# Nanobody recognition of a dehydroascorbate reductase

The target is a glutathione-dependent dehydroascorbate reductase from the Leptolyngbya group of cyanobacteria. The site addressed by the nanobody combines N-terminal loops, neighbouring helices and the C-terminal tail.

Target sequence: MSTLQLYFAKGSTFSQRTRVVLLEKNIDFTPIEIDLSEKPADFFQVSRYGKVPAIKHGDIEIYESAIINEYLEEVFPEPPLLSSDPGEKAIARIWIDYANTRFVPAFNKLLRGKDAQEQEQGRREFLEALLYVEQEGLGKSGGDAYWLGESLSLVDISFYPWFERLPLLAYFRKFELPAETPRLQQWWDRLRERPSIQAVANPTDFYIQRFTKILGEPITASVIQR

Starting nanobody: EVQLVESGGGTVQPGGSLRLSCEVSGTIFSKHHAGWDRQAPGKQRELVATININGKANYADSVKGRFAISRDKDKNTVYLEMNNLKPEDTAVYYCDVVRDALMDNDIYESWGQGTQVTVSS

Predicted starting complex, target first:
């Protein structure tokens, strides 16, 4: 019986981060899929705010995907997803913080903004974020395959779920990656070929179908993911 | 436990009408967007009508002008009025509810068991 339990949901961006880490490290675990509309009472013991992902590892209960993923890096160090160098590790953490505090909120403001004004502000913020990570993130990798070099890292894993969801922005907001971000496009094209990322991916129609209802948008593509 | 129970299906002649109902229990329905999907034999499941928490309705082109979705928050029920039915409307009709859990950056979705609608010539 596995000593590590993962509480997750298939549609959760933050769950995808931890699911990919577990697969990349070939960690044995017991997946516990949470019905977020009917959360079990004991789930709140593991995750104080009832959010996914959360893990239980022996007596240790951890939530927050970024914190979980660093815990997994320390306990299961191979293959490494962070550099052992303290300076490089700090730079990786700065990028993960940027994803959490700037990139993700801009994406959500554009997609989920209540009115045209909020959506327009989100569009400007998200465009600025894309150009910034293109130039200052991937642009400084020296032509390497991944954000920090030749190997996959927690930085790549922390950003990718929103790239899987870019078709939502194209479909509902007429927003596509700008021509000025060719490194991001190449990076995502490479990343989506990884078996770990394919294993946790959902089809584009899965997202479009659900957000058509949430956003109150006209029905133009009616086929539901099977 | 969230439960969705569809009813009101049946057999009707072309041009006829049916009213589908979906009772939602085990949750606060007013926080959910709702919809109706359908699946004909050998066909892919398709979205037919949606209604958001503010009451804004949308329809697939194939049913626009013939179907009307509504909701009753006091009875936790979503309805689909189907008028001028055609043989092409023959399918199992499923009710669904969706809630955007913005703080979780996730979506909640639940489905019913379906109710058969048959339009026979």
């Amino acid at each position: 019986m596995s000593t590590l339990q993962l509480y997750f949901a298939k549609g959760s961006t933050f769950s995808q981060r931890t699911r990919v880490v577990l697969l990349e490290k070939n960690i044995d675990f017991t997946p516990i899929e949470i019905d977020l509309s009917e959360k079990p009472a004991d789930f709140f013991q593991v995750s104080r705010y009832g959010k996914v992902p959360a893990i239980k590892h022996g007596d240790i209960e951890i939530y927050e995907s970024a914190i979980i993923n660093e815990y997994l890096e320390e306990v299961f160090p191979e293959p490494p997803l962070l550099s052992s160098d303290p300076g490089e590790k700090a730079i990786a953490r700065i990028w993960i913080d940027y994803a959490n505090t700037r990139f993700v909120p801009a994406f959500n403001k554009l997609l989920r903004g209540k009115d045209a004004q909020e959506q327009e502000q989100g569009r400007r913020e998200f465009l600025e974020a894309l150009l910034y990570v293109e130039q200052e993130g991937l642009g400084k990798s020296g032509g390497d395959a991944y954000w920090l070099g030749e190997s996959l890292s927690l930085v790549d894993i922390s950003f990718y779920p929103w790239f899987e969801r870019l078709p939502l922005l194209a479909y509902f907001r007429k927003f596509e990656l700008p021509a000025e971000t060719p490194r991001l496009q190449q990076w995502w094209d490479r990343l989506r070929e990884r078996p770990s990322i394919q294993a946790v991916a959902n089809p584009t129609d899965f997202y479009i179908q659900r957000f058509t209802k949430i956003l109150g948008e006209p029905i133009t593509a009616s086929v539901i993911q099977r | 436990e969230v439960q969705l129970v569809e009813s009101g299906g049946g057999t009707v002649q072309p041009g006829g009408s049916l009213r589908l109902s979906c009772e939602v229990s085990g949750t606060i329905f007013s926080k959910h967007h709702a919809g109706w999907d359908r699946q004909a034999p050998g066909k892919q499941r398709e979205l037919v009508a949606t209604i958001n928490i503010n009451g804004k309705a949308n329809y697939a082109d194939s049913v626009k002008g013939r179907f009307a979705i509504s909701r009753d928050k006091d009875k936790n029920t979503v309805y689909l009025e189907m008028n001028n039915l055609k043989p092409e409307d023959t399918a199992v009709y499923y009710c669904d509810v969706v809630r955007d859990a913005l703080m979780d950056n996730d979506i909640y979705e639940s489905w019913g068991q379906g109710t058969q609608v048959t339009v026979s010539s």

Numbering is sequential along each chain and follows no antibody scheme. All structures and binding effects are computed, and none has been tested experimentally. Each mutant derives from, and is compared with, the best design so far, termed the reference.

## The CDR2 edge and the base of CDR3

The first mutant combines K56Q, N58V and V98N. Binder Lys56 grazes target Gly216, Asn58 hydrogen-bonds to the target backbone at Gly216 and Glu217, and Val98 rests against target Lys213 and Ile214. The mutant is predicted to be a far weaker binder. No reliable pose emerges, although valine's inability to form side-chain hydrogen bonds may contribute.

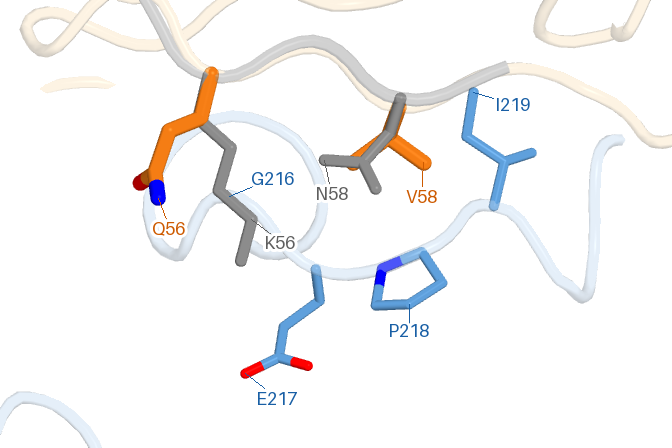
N58V and K56Q overlaid on the reference pose near target Gly216 to Ile219, with old side chains gray, new ones orange and target residues blue. Only one of the repeated predictions is pictured each time, with dashes for its possible hydrogen bonds; the text goes by what most predictions agree on, which may be fewer bonds.

Y59Q and S110P replace a tyrosine that brushes target Ile219 and a serine that hydrogen-bonds to target Ser37. The pair counts as a large loss in predicted binding. The complex cannot be placed confidently; proline removes a hydroxyl and may distort the CDR3 base, but its effect is not isolated.

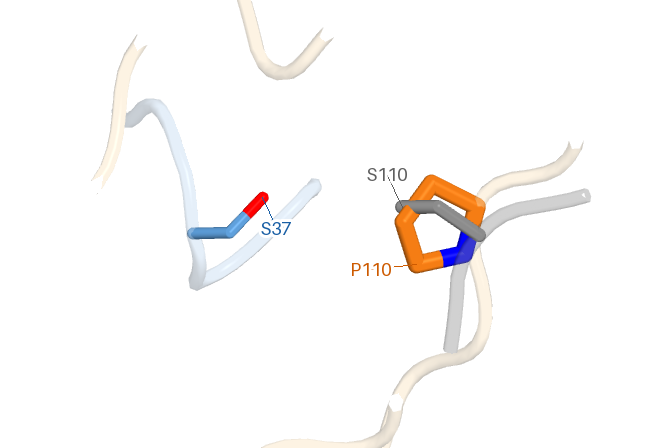
S110P beside target Ser37.

R99E, D100E and N105R come next. Arg99 has no steady partner, Asp100 forms a salt bridge with target Arg112, and Asn105 hydrogen-bonds to target Thr13 and Asn108. Together the mutations neither help nor hurt modelled binding appreciably. Glu100 retains the bridge and Glu99 pairs with target Lys39, while binder Asp104 loses that lysine and Arg105 lacks the asparagine's hydrogen bonds. Gains and losses plausibly cancel.

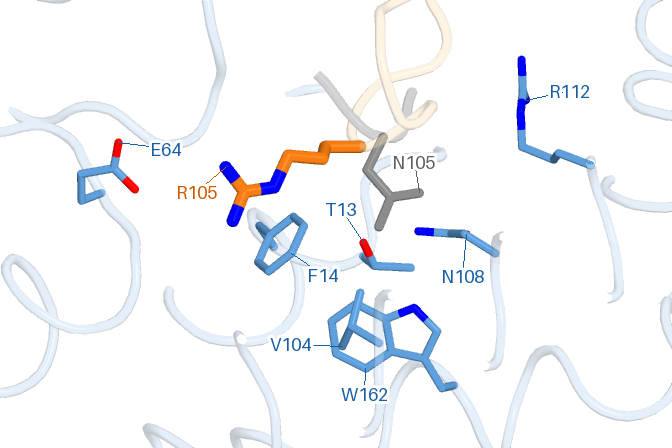
N105R among target Thr13, Phe14, Asn108 and Trp162.

## The CDR3 tip and its surroundings

V98P, L102I and D104G alter residues that respectively contact target Lys213 and Ile214, lie against target Arg112, and bridge to target Lys39. Predicted recognition is far poorer than in the reference. Without a dependable pose, contacts offer no explanation, though proline and glycine together could reshape the loop.

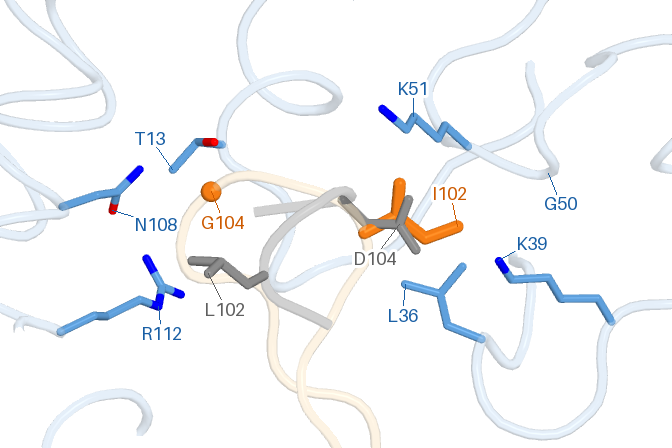
D104G and L102I overlaid on the reference pose near target Lys39, Lys51 and Arg112.

M103V shortens a residue whose backbone hydrogen-bonds to target Lys51. The mutant is predicted to be about as strong a binder as the starting design, which remains the reference. Val103 only skims the lysine, suggesting that methionine contributes little in this setting.

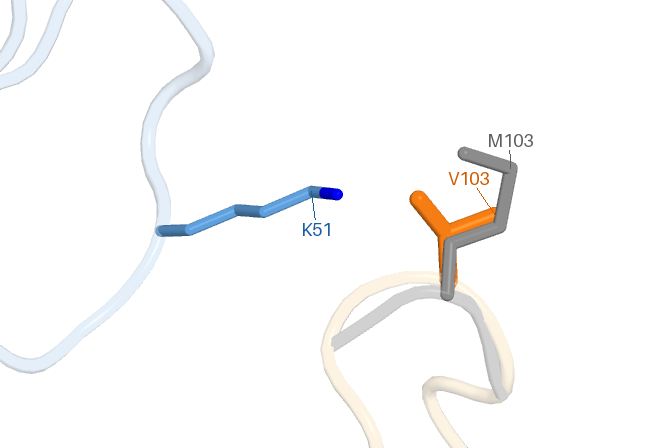
M103V beside target Lys51.

D104K and N105M replace the aspartate paired with target Lys39 and the asparagine bonded to target Thr13 and Asn108. The pair is a predicted gain and becomes the reference. Lys104 lies against target Phe14 and bonds through its backbone to Thr13, while Met105 settles among target Phe107, Asn108, Trp162 and Phe211. Nonpolar contact with this aromatic pocket probably outweighs the lost salt bridge, although neither mutation is tested alone.

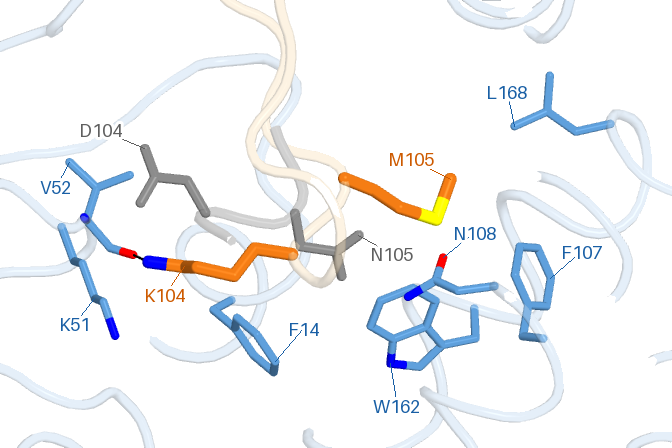
N105M and D104K near target Phe14, Phe107, Asn108 and Trp162.

H33L and M103R change a CDR1 histidine touching target Lys213 and Ile214, and a methionine now contacting target Pro105 and Asn108. They greatly hurt computed binding, and no trustworthy pose results. A positive charge beside binder Lys104 may be unfavourable here, but the leucine could equally be responsible.

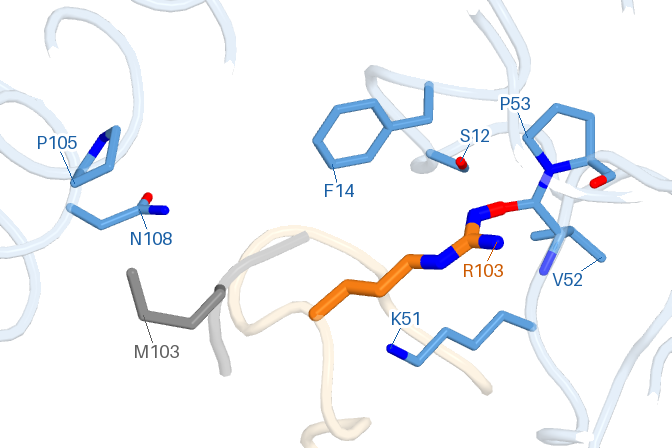
M103R near target Lys51, Pro105 and Asn108.

Y108R replaces a tyrosine resting on target Ala9 and Leu36. Predicted recognition improves, and the mutation is carried forward. Arg108 lies along target Ile34 and Leu36 and hydrogen-bonds to the backbone of Gly50. Arginine seems to suit this loop surface because its aliphatic stem preserves packing while its polar end can reach a carbonyl.

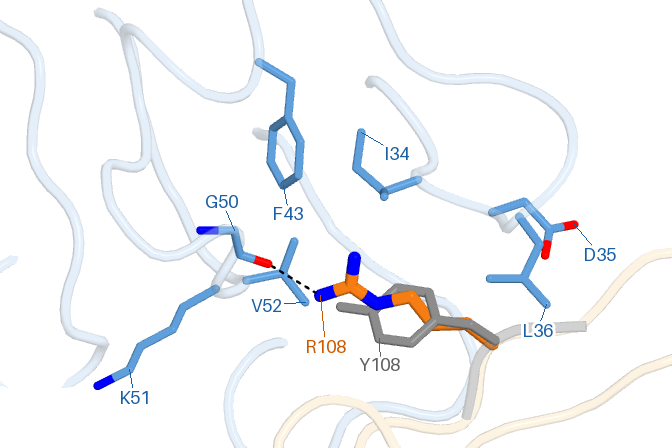
Y108R beside target Ile34, Leu36 and Gly50.

M103Y exchanges the methionine, which now leans on target Arg112, for an aromatic residue. The mutant is predicted to be the weaker binder and is set aside. Tyr103 hydrogen-bonds to target Lys51, but binder Met105 loses target Leu111 and binder Arg99 loses target Leu36. Accommodating the ring may cost packing elsewhere.

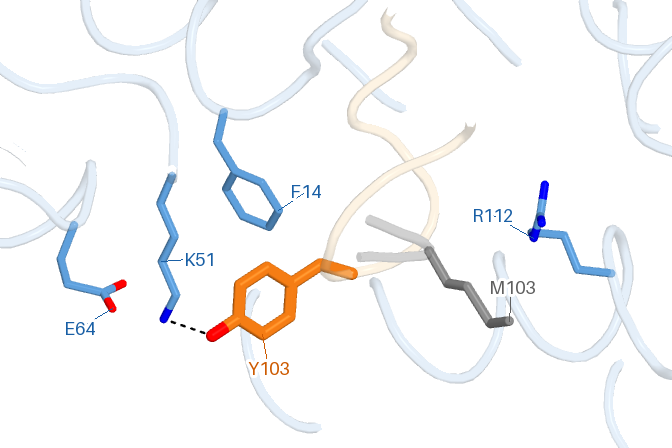
M103Y near target Phe14, Lys51, Glu64 and Arg112.

M103D, M105R and R108F affect, respectively, the contact with target Arg112, the packing around target Phe107, Leu111 and Phe211, and the bond to target Gly50. The combination is a large predicted loss. Arg105 leaves the pocket and pairs with target Glu64, close to the like-charged Lys51, which Asp103 scarcely reaches. Phe108 keeps its packing but lacks the hydrogen bond. The vacated pocket and missing bond are both plausible causes.

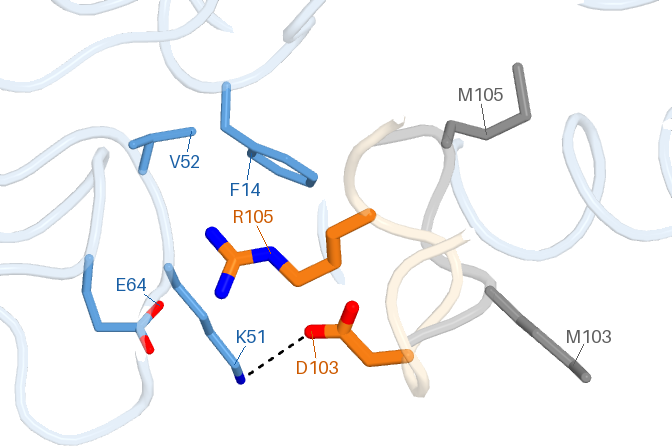
M105R and M103D near target Phe14, Lys51 and Glu64, with the reference overlaid on the mutant pose.

## The C-terminal helix and the CDR3 flanks

H33A, R99E and M103Y replace residues touching, respectively, target Lys213 and Ile214, target Leu36, and target Arg112. Together they help modelled binding, and all three enter the reference. Ala33 still touches target Lys213, and Glu99 grazes target Ile214. Tyr103 now lies against target Gly113 and hydrogen-bonds to Glu118, with backbone bonds to target Asn108 and Arg112. Since M103Y alone is unfavourable, one or both companions probably matter, perhaps by permitting this different placement.

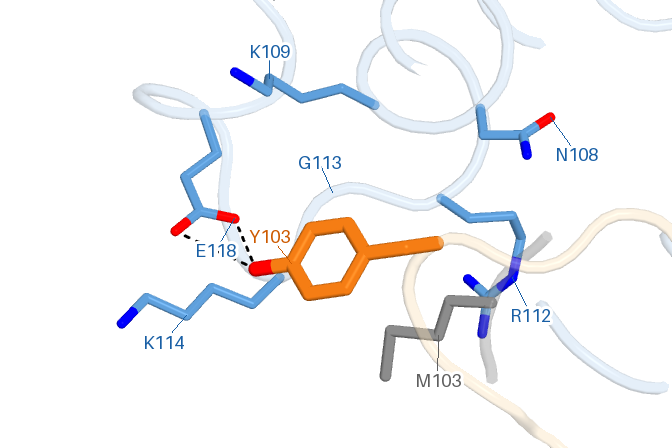
M103Y near target Arg112, Gly113 and Glu118, with the reference overlaid on the mutant pose.

D96L replaces the aspartate that forms a salt bridge with target Lys213. Predicted recognition is far poorer. Leu96 still touches the lysine but cannot balance its charge, and framework contacts with target Val223 and Ile224 disappear. This single mutation suggests that the bridge anchors the base of CDR3.

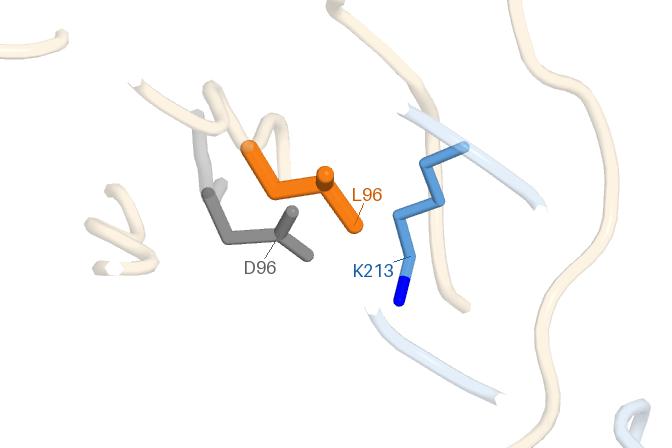
D96L beside target Lys213.

Y103R, M105L and S110A alter the tyrosine bonded to target Glu118, the pocket methionine and the serine bonded to target Ser37. The mutant is predicted to be the stronger binder and becomes the reference. Arg103 hydrogen-bonds to the backbone of target Arg112 despite their like charges. Leu105 contacts target Phe107 and Phe211 and shares a backbone bond with Thr13, while Ala110 rests on target Leu36 and Ser37. The loop may sit more snugly, but individual contributions are unresolved.

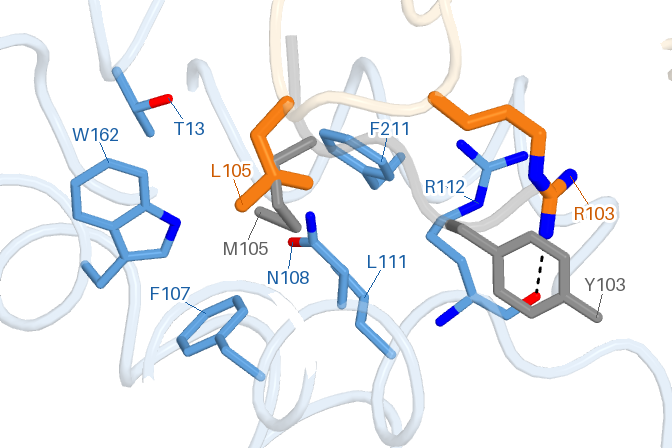
M105L and Y103R among target Thr13, Phe107, Arg112 and Phe211.

L102G and I107V trim a leucine touching target Lys51 and an isoleucine lodged among target Gly11, Phe206, Tyr207, Arg210 and Phe211. The pair counts as a loss in predicted binding. Gly102 gains a backbone bond to target Arg112, but Val107 retains only target Arg210 and Phe211 and loses the backbone bond to Gly11. Reduced packing and added flexibility may both contribute.

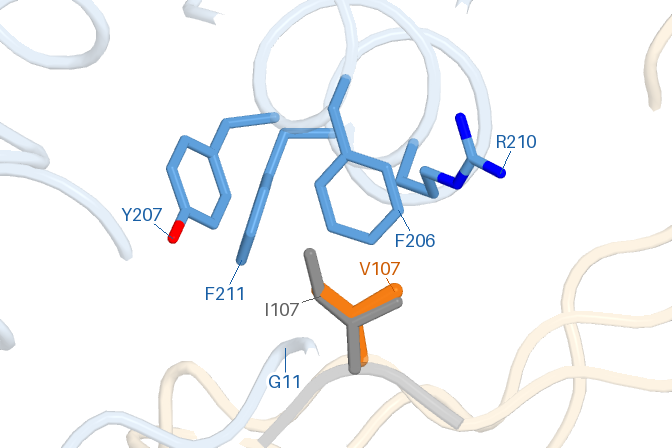
I107V among target Gly11, Phe206, Tyr207, Arg210 and Phe211.

## The assembled interface

The best design carries H33A, R99E, M103R, D104K, N105L, Y108R and S110A. Its interface is modelled confidently, and it is predicted to bind far better than the starting nanobody.

Final sequence: EVQLVESGGGTVQPGGSLRLSCEVSGTIFSKHAAGWDRQAPGKQRELVATININGKANYADSVKGRFAISRDKDKNTVYLEMNNLKPEDTAVYYCDVVEDALRKLDIREAWGQGTQVTVSS

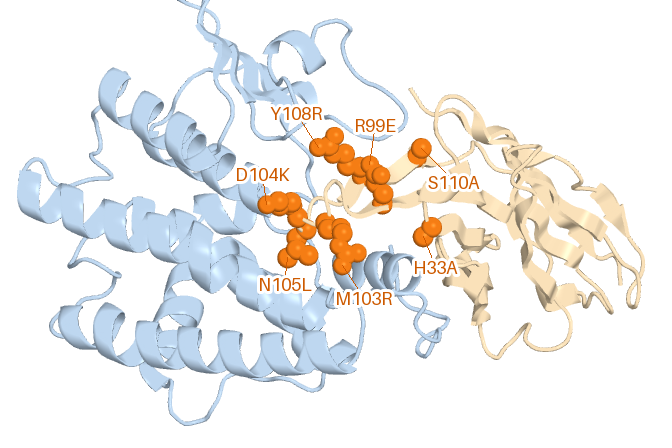
The final complex, with the target pale blue, the binder pale orange and side chains that differ from the start as orange spheres.

The predictions favour an interface carried mainly by CDR3. Single mutations give the clearest support for aspartate at binder position 96, opposite target Lys213, and arginine at 108, reaching target Gly50. Combined mutations point to leucine or methionine at 105 in the aromatic pocket and isoleucine at 107 against the C-terminal helix. The best model also keeps binder Asp100 paired with target Arg112 and binder Asn58 bonded to the tail's backbone, while the preference at 103 depends on the surrounding sequence. The predictions argue against a nonpolar replacement for Asp96 and, less conclusively, against exchanging the nonpolar residue at 105 for a charged one, shortening Ile107, or introducing proline or glycine into CDR3.